Mutating a nanobody against a KOW domain-containing protein

The target is a KOW domain-containing protein from Myxococcia.

Target sequence: MLTYTPSEKERLLSLCPFQIGERVKFKSGHDLAGKQGTITRIRPSHLIRDKLLIAVDVDDVEDDFENFGYAEHLDRIESKQPPVQTT

Starting nanobody, numbered sequentially along the chain: QVQLVESGGGLVRPGGSLRLSCAASGSTSGIFYMGWYRQAPGKQRELVARIFSDGGINYADSVKGRFTISRDNAKNAVYLQMNSLKPEDTAVYYCNAQHMGPKTLSYWGQGTQVTVSS

Predicted structure:
Amino acid sequence: MLTYTPSEKERLLSLCPFQIGERVKFKSGHDLAGKQGTITRIRPSHLIRDKLLIAVDVDDVEDDFENFGYAEHLDRIESKQPPVQTT
Amino acid sequence: QVQLVESGGGLVRPGGSLRLSCAASGSTSGIFYMGWYRQAPGKQRELVARIFSDGGINYADSVKGRFTISRDNAKNAVYLQMNSLKPEDTAVYYCNAQHMGPKTLSYWGQGTQVTVSS
Repeated sequence: MLTYTPSEKERLLSLCPFQIGERVKFKSGHDLAGKQGTITRIRPSHLIRDKLLIAVDVDDVEDDFENFGYAEHLDRIESKQPPVQTT
Repeated sequence: QVQLVESGGGLVRPGGSLRLSCAASGSTSGIFYMGWYRQAPGKQRELVARIFSDGGINYADSVKGRFTISRDNAKNAVYLQMNSLKPEDTAVYYCNAQHMGPKTLSYWGQGTQVTVSS
């Protein structure tokens, strides 16, 4: 099981292409491919050196358990467009 | 590849206990979590409990306080201690492991029947 110093954690987190609260979609090669969700947590991987585990709250799943991926498993999806007042 | 072998199911009276075992073999170093799902006739399969390789644990609300998941790292095994069993716990229980690598892979045991009845 891999562990990291506080300084290593800070460096890894600064390199993450994603932020907590972002909307993402799982890519092919992940069990949840095609599912969308919101990032809730990001932490260094205890399994693969220098990778970040990204926790996602997946839409429309009956249980509320977190699901995880690495950055290569995820695509950022466009945020909801600003509301437009119809005329 | 990962192979999962389950044991410990059976018939028990309400209020009784059972202990399920699941041993993993093969390429086990990449396992992210191991756990148990269950499926009763006519119902969707549901997560019961899972234990992550860093020691984190999740329980379904319906089993909290009655079931305990544990791991023996030397044996690559997980256990589900099921206490205060109720008829609604009757189901086929499946061991599950998720491998987290460049692709995620899920592995399933064949299932073991747990029946809780008078």

Every structure and outcome here is computed, and none has been confirmed by experiment.

Q: Do threonine in place of the binder's Phe32 and arginine in place of Ser53 leave the target bound more firmly?

A: No, far less firmly, the prediction says. In the parent sequence, Phe32 in CDR1 rests against the target's His46, Leu47, Leu53 and Phe68, while Ser53 in CDR2 hydrogen-bonds to that same histidine. The variant has no reliable placement, and either mutation could be responsible.

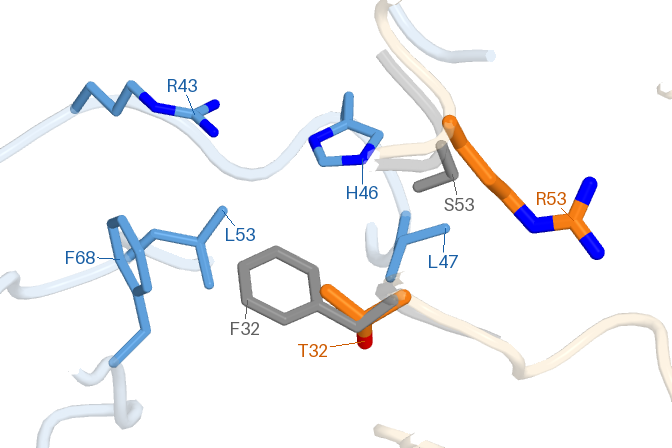
Thr32 and Arg53 overlaid on the parent's pose near target His46, Leu47, Leu53 and Phe68, with old side chains gray, new ones orange and target residues blue. The close-ups each come from a single predicted structure, whose polar contacts are dashed; the description keeps to bonds found in a majority of the models.

Q: Would you expect asparagine in place of Gly101 to help the binder engage the target?

A: No, it should hinder engagement greatly. This CDR3 glycine makes a backbone hydrogen bond to the target's His73, and with asparagine no dependable pose emerges. The loop may need a shape that only glycine adopts easily.

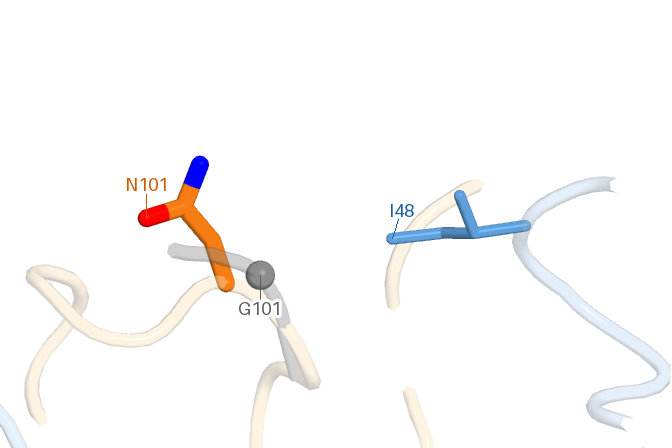
Asparagine in place of Gly101, overlaid on the parent's pose near target Ile48.

Q: With proline in place of Gly101, is the binder tighter or looser than the parent sequence?

A: Much looser, as modelled. The pose again becomes uncertain. Two very different replacements faring alike suggests that this spot needs glycine's flexibility or small size.

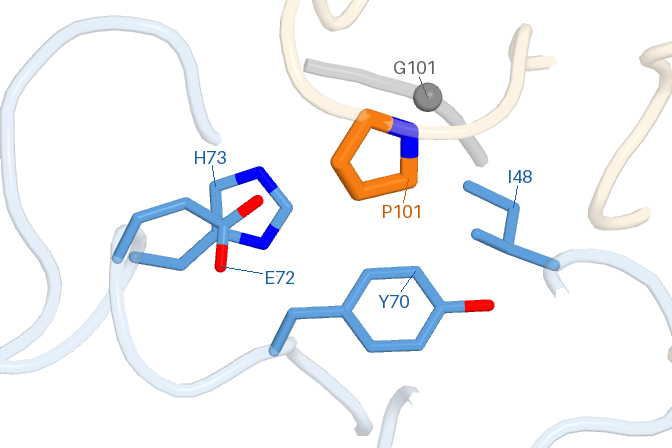
Proline in place of Gly101, with target Ile48, Tyr70 and His73.

Q: I only have budget for variants that improve binding. Does lysine in place of Arg50, with asparagine in place of Ser53, qualify?

A: It doesn't; predicted binding falls sharply. The binder's Arg50 hydrogen-bonds to the backbone of target Glu66. Lysine keeps the charge but has less reach and fewer hydrogen-bond donors. With Ser53 also changed and no trustworthy pose, the cause stays open.

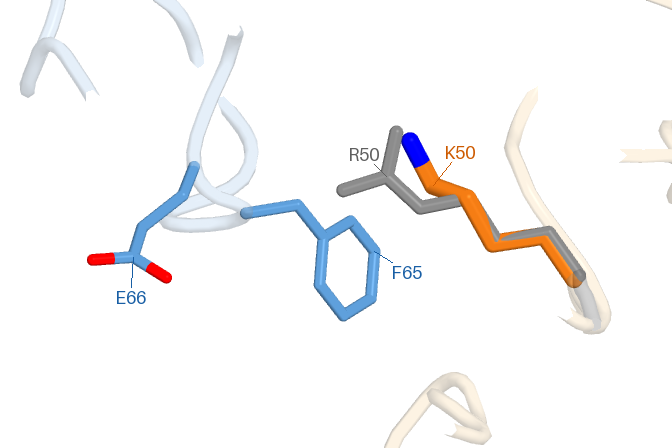
Lysine in place of Arg50, overlaid on the parent's pose near target Phe65 and Glu66.

Q: What does leucine in place of Phe32 do to affinity?

A: It raises predicted affinity. Leucine gives up the contact with target His46 but keeps Leu47, Leu53 and Phe68, a greasy patch that may fit a smaller hydrophobic side chain better.

CDR3 shifts too. The binder's Met100 now meets target Gly69, Thr104 trades its side-chain hydrogen bond with Asp31 for one with His30, Ser106 adds a backbone bond to Asp31, and Gly101 loses its bond to His73. Leu32 joins the parent sequence.

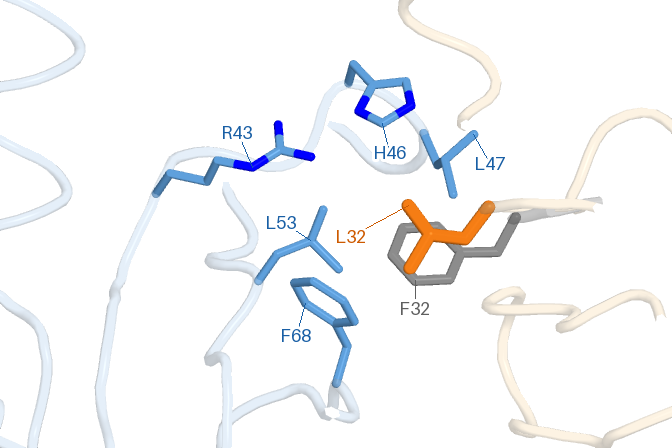
Leucine in place of Phe32, with target His46, Leu47, Leu53 and Phe68.

Q: Is the target held more firmly with leucine in place of Asp54 and methionine in place of Gln98?

A: No, less firmly in the model. The binder's Asp54, in CDR2, forms a salt bridge with target Arg43, whereas leucine only lies against Met1 and His46. Gln98 in CDR3 just grazes target Asp31, and methionine finds no lasting partner. The lost charge pair is a plausible cause, though the mutations come together and neighboring contacts also shift.

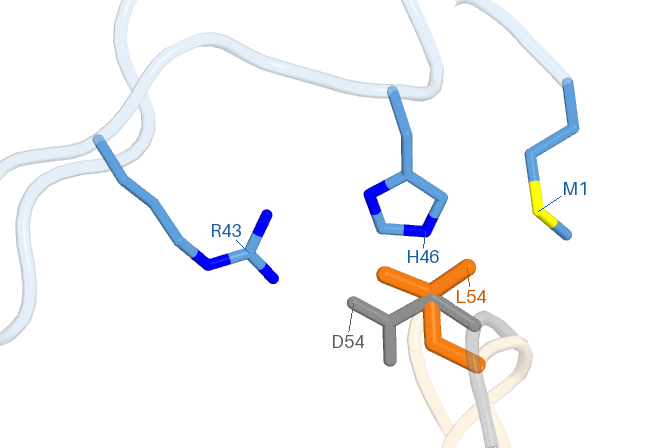
Leucine in place of Asp54, with target Met1, Arg43 and His46.

Q: Should alanine in place of both Leu32 and Tyr33 help engagement?

A: No, it is expected to hurt badly. Leu32 covers the target's hydrophobic patch, while Tyr33 only brushes target Asn67 and Phe68. Trimming both to methyl groups probably removes needed packing, and the binder has no settled pose.

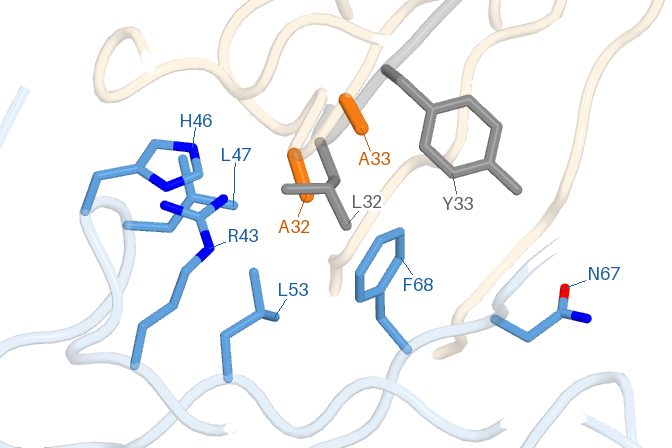
Alanine in place of Leu32 and Tyr33, with target Leu47, Leu53, Asn67 and Phe68.

Q: Do serine in place of Pro102 and isoleucine in place of Thr104 make a tighter or a looser binder?

A: A much tighter one, by prediction. In CDR3, Pro102 hardly reaches target His73, while serine makes a backbone hydrogen bond to it. Ile104 gives up threonine's hydrogen bond to target His30 but still lies against that ring, and adds Tyr70 and His73. Its backbone now pairs with the target's at Asp31 as well as Gly29, and the binder's Met100 gains target Leu47.

A hydrophobic side chain plausibly suits this cluster of rings, though the credit belongs to the pair. Both mutations enter the parent sequence.

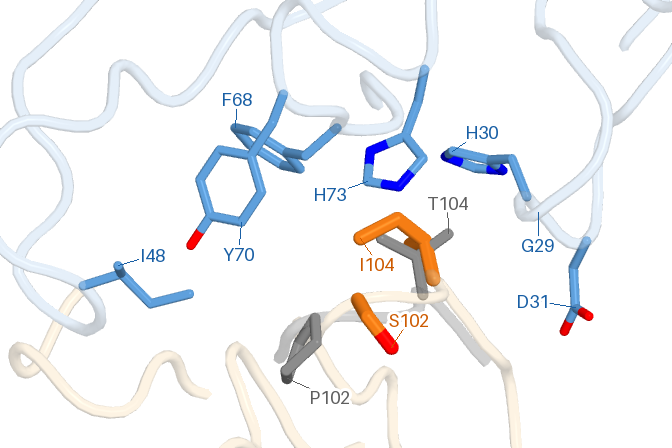
Serine in place of Pro102 and isoleucine in place of Thr104, with target Gly29, His30, Asp31, Tyr70 and His73.

Q: If I keep only variants that improve binding, does phenylalanine in place of Met100 make the cut?

A: It doesn't; computed binding goes down. Methionine nestles against target Leu47, Phe68, Gly69 and Tyr70. Phenylalanine keeps these and adds Leu53, but the binder's Ser102 loses its bond to target His73. The rigid ring may nudge the loop out of position.

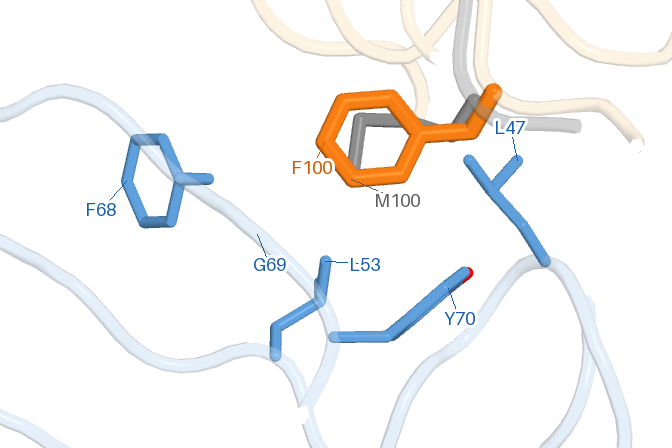
Phenylalanine in place of Met100, with target Leu47, Leu53, Phe68, Gly69 and Tyr70.

Q: How does tyrosine in place of Ser53 affect affinity?

A: It lowers predicted affinity. Tyrosine spreads across target Met1, His46 and Leu47 but lacks serine's hydrogen bond to His46. The extra surface apparently fails to repay a well-placed polar contact.

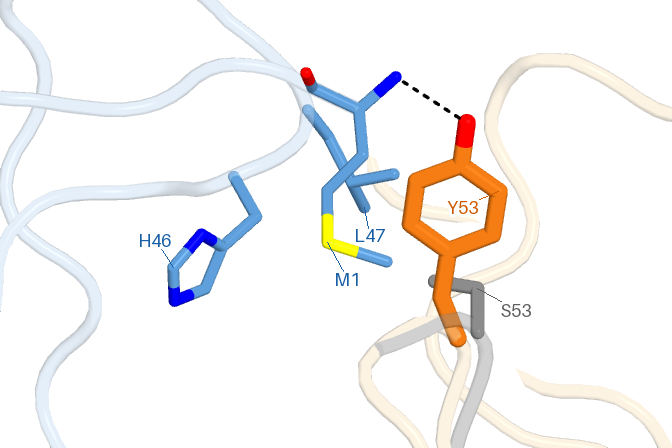
Tyrosine in place of Ser53, with target Met1, His46 and Leu47.

Q: I'm curious whether isoleucine in place of Leu32 and tyrosine in place of Phe52 give a firmer hold than the parent sequence.

A: No, the modelled hold is far weaker. Leu32 and the CDR2 residue Phe52 both lean on target Phe68. Isoleucine branches nearer the backbone and tyrosine adds a hydroxyl, so either could upset a close fit, but the pose is too uncertain to tell.

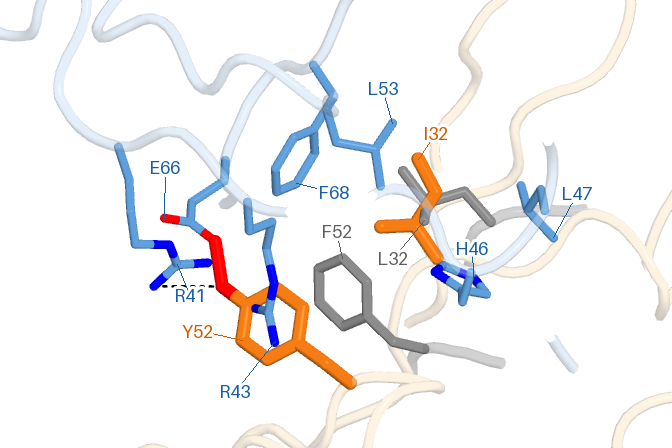
Isoleucine in place of Leu32 and tyrosine in place of Phe52, with target Leu47, Leu53, Glu66 and Phe68.

Q: Would aspartate in place of Leu32, with proline in place of Ser53, help the binder engage?

A: No, engagement should suffer greatly, and no credible pose appears. Aspartate would put a charge against the target's hydrophobic patch, and proline has no hydroxyl to offer target His46. Both may contribute.

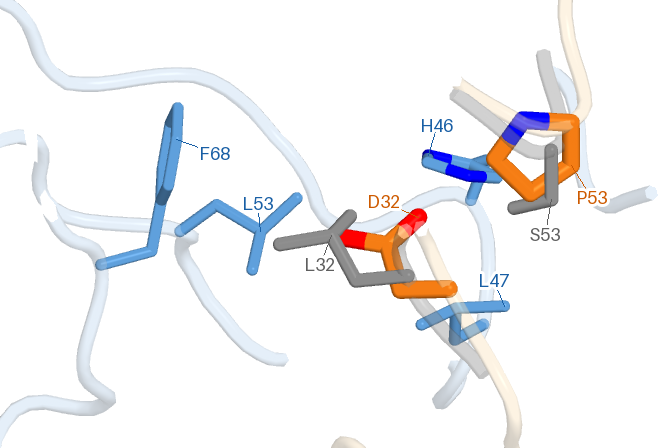
Asp32 and Pro53 overlaid on the parent's pose near target His46, Leu47, Leu53 and Phe68.

Q: Is the variant with lysine in place of Asp54 tighter or looser?

A: Far looser, according to the prediction. Lysine touches target Met1 and His46, but the salt bridge is gone and a positive charge probably sits uneasily near Arg43. The binder's Ser106 also loses a hydrogen bond to target Asp31. Like the earlier leucine variant, this points to a preference for an acid here.

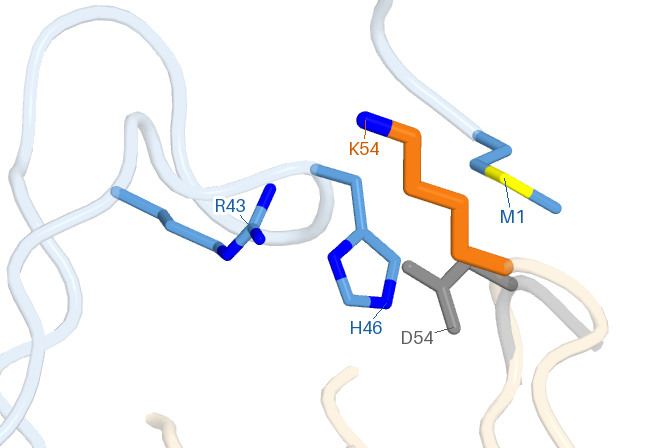
Lysine in place of Asp54, with target Met1, Arg43 and His46.

Q: On a budget reserved for better binders, does tyrosine in place of Asn58, with histidine in place of Ile104, qualify?

A: It doesn't; expected binding drops steeply. Asn58 in CDR2 rests on target Phe65, and Ile104 sits among His30, Tyr70 and His73. Either new ring might crowd its site, but without a reliable pose that is a guess.

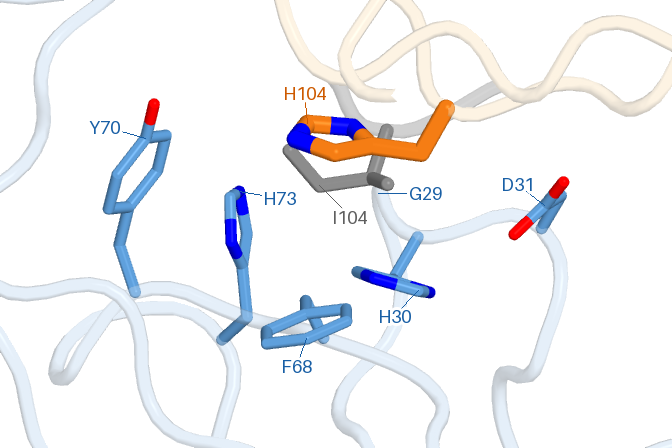
Histidine in place of Ile104, with target His30, Tyr70 and His73.

Q: Tell me what proline in place of both Ser53 and Ser102 does to affinity.

A: Predicted affinity falls a long way. Pro53 loses the hydrogen bond to target His46 and only skims it and Met1, while Pro102 retains the backbone bond to His73. The contacts suggest position 53, but the two effects are not separated.

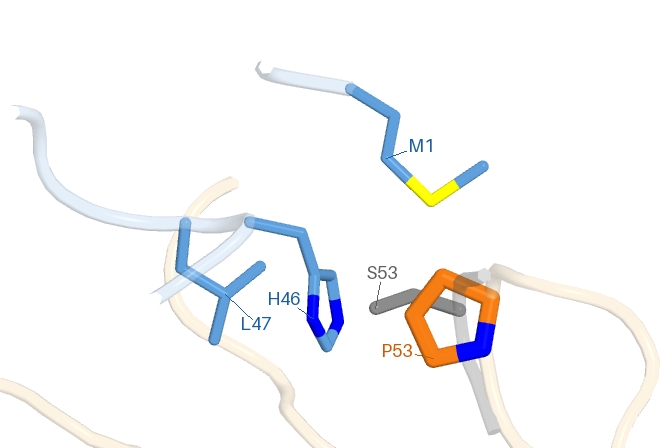
Proline in place of Ser53, with target Met1, His46 and Leu47.

Q: Do arginine in place of Leu32 and asparagine in place of Gly101 leave the target more firmly bound?

A: No, much less firmly, as computed, with no convincing pose. Arginine brings a long, charged side chain to the hydrophobic patch. Gly101 now only grazes target Tyr70 and His73, but asparagine there already fared badly on its own, so either mutation could be enough.

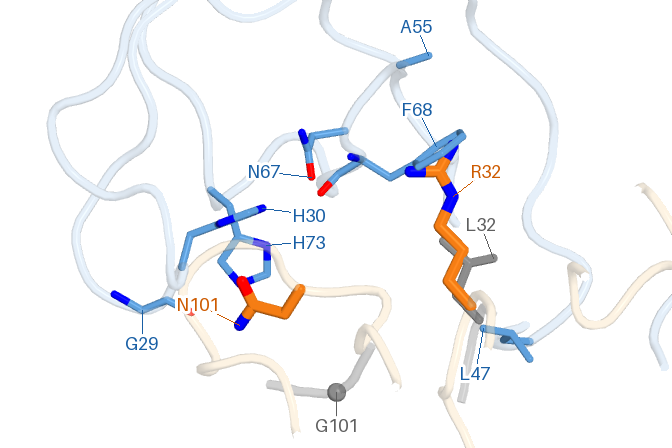
Arg32 and Asn101 overlaid on the parent's pose near target Leu47, Phe68 and His73.

The best design carries leucine in place of Phe32, serine in place of Pro102 and isoleucine in place of Thr104. It is predicted to bind far better than the starting nanobody, with a confidently modelled interface.

Final sequence: QVQLVESGGGLVRPGGSLRLSCAASGSTSGILYMGWYRQAPGKQRELVARIFSDGGINYADSVKGRFTISRDNAKNAVYLQMNSLKPEDTAVYYCNAQHMGSKILSYWGQGTQVTVSS

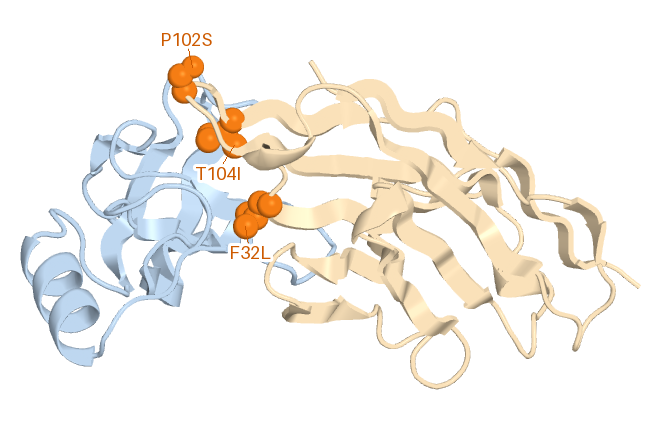
The final complex, with the target pale blue, the binder pale orange and the mutated side chains as orange spheres.

The predictions favor hydrophobic side chains of moderate size against the target's Leu47 and Phe68: leucine at binder position 32 and flexible methionine at 100, supported by Phe52. Beside these, they favor a small hydrogen-bonding serine at 53 for target His46 and an acid at 54 for Arg43. In CDR3, they favor glycine at 101 and the pairing of Ser102 with Ile104, which combines backbone hydrogen bonds with packing against target His30, Tyr70 and His73.

Other contacts persist without having been tested singly: the binder's Arg50 with the backbone of target Glu66, its framework Leu47 and Asn58 with Phe65, Lys103 with Gly29, and Ser106 with Asp31.

The predictions disfavor asparagine or proline at 101, a positive charge at 54, and aromatic rings at 53 or 100, even when those rings touch more of the target. Very small, charged or beta-branched residues at 32 also look risky, though each was tried only alongside another mutation.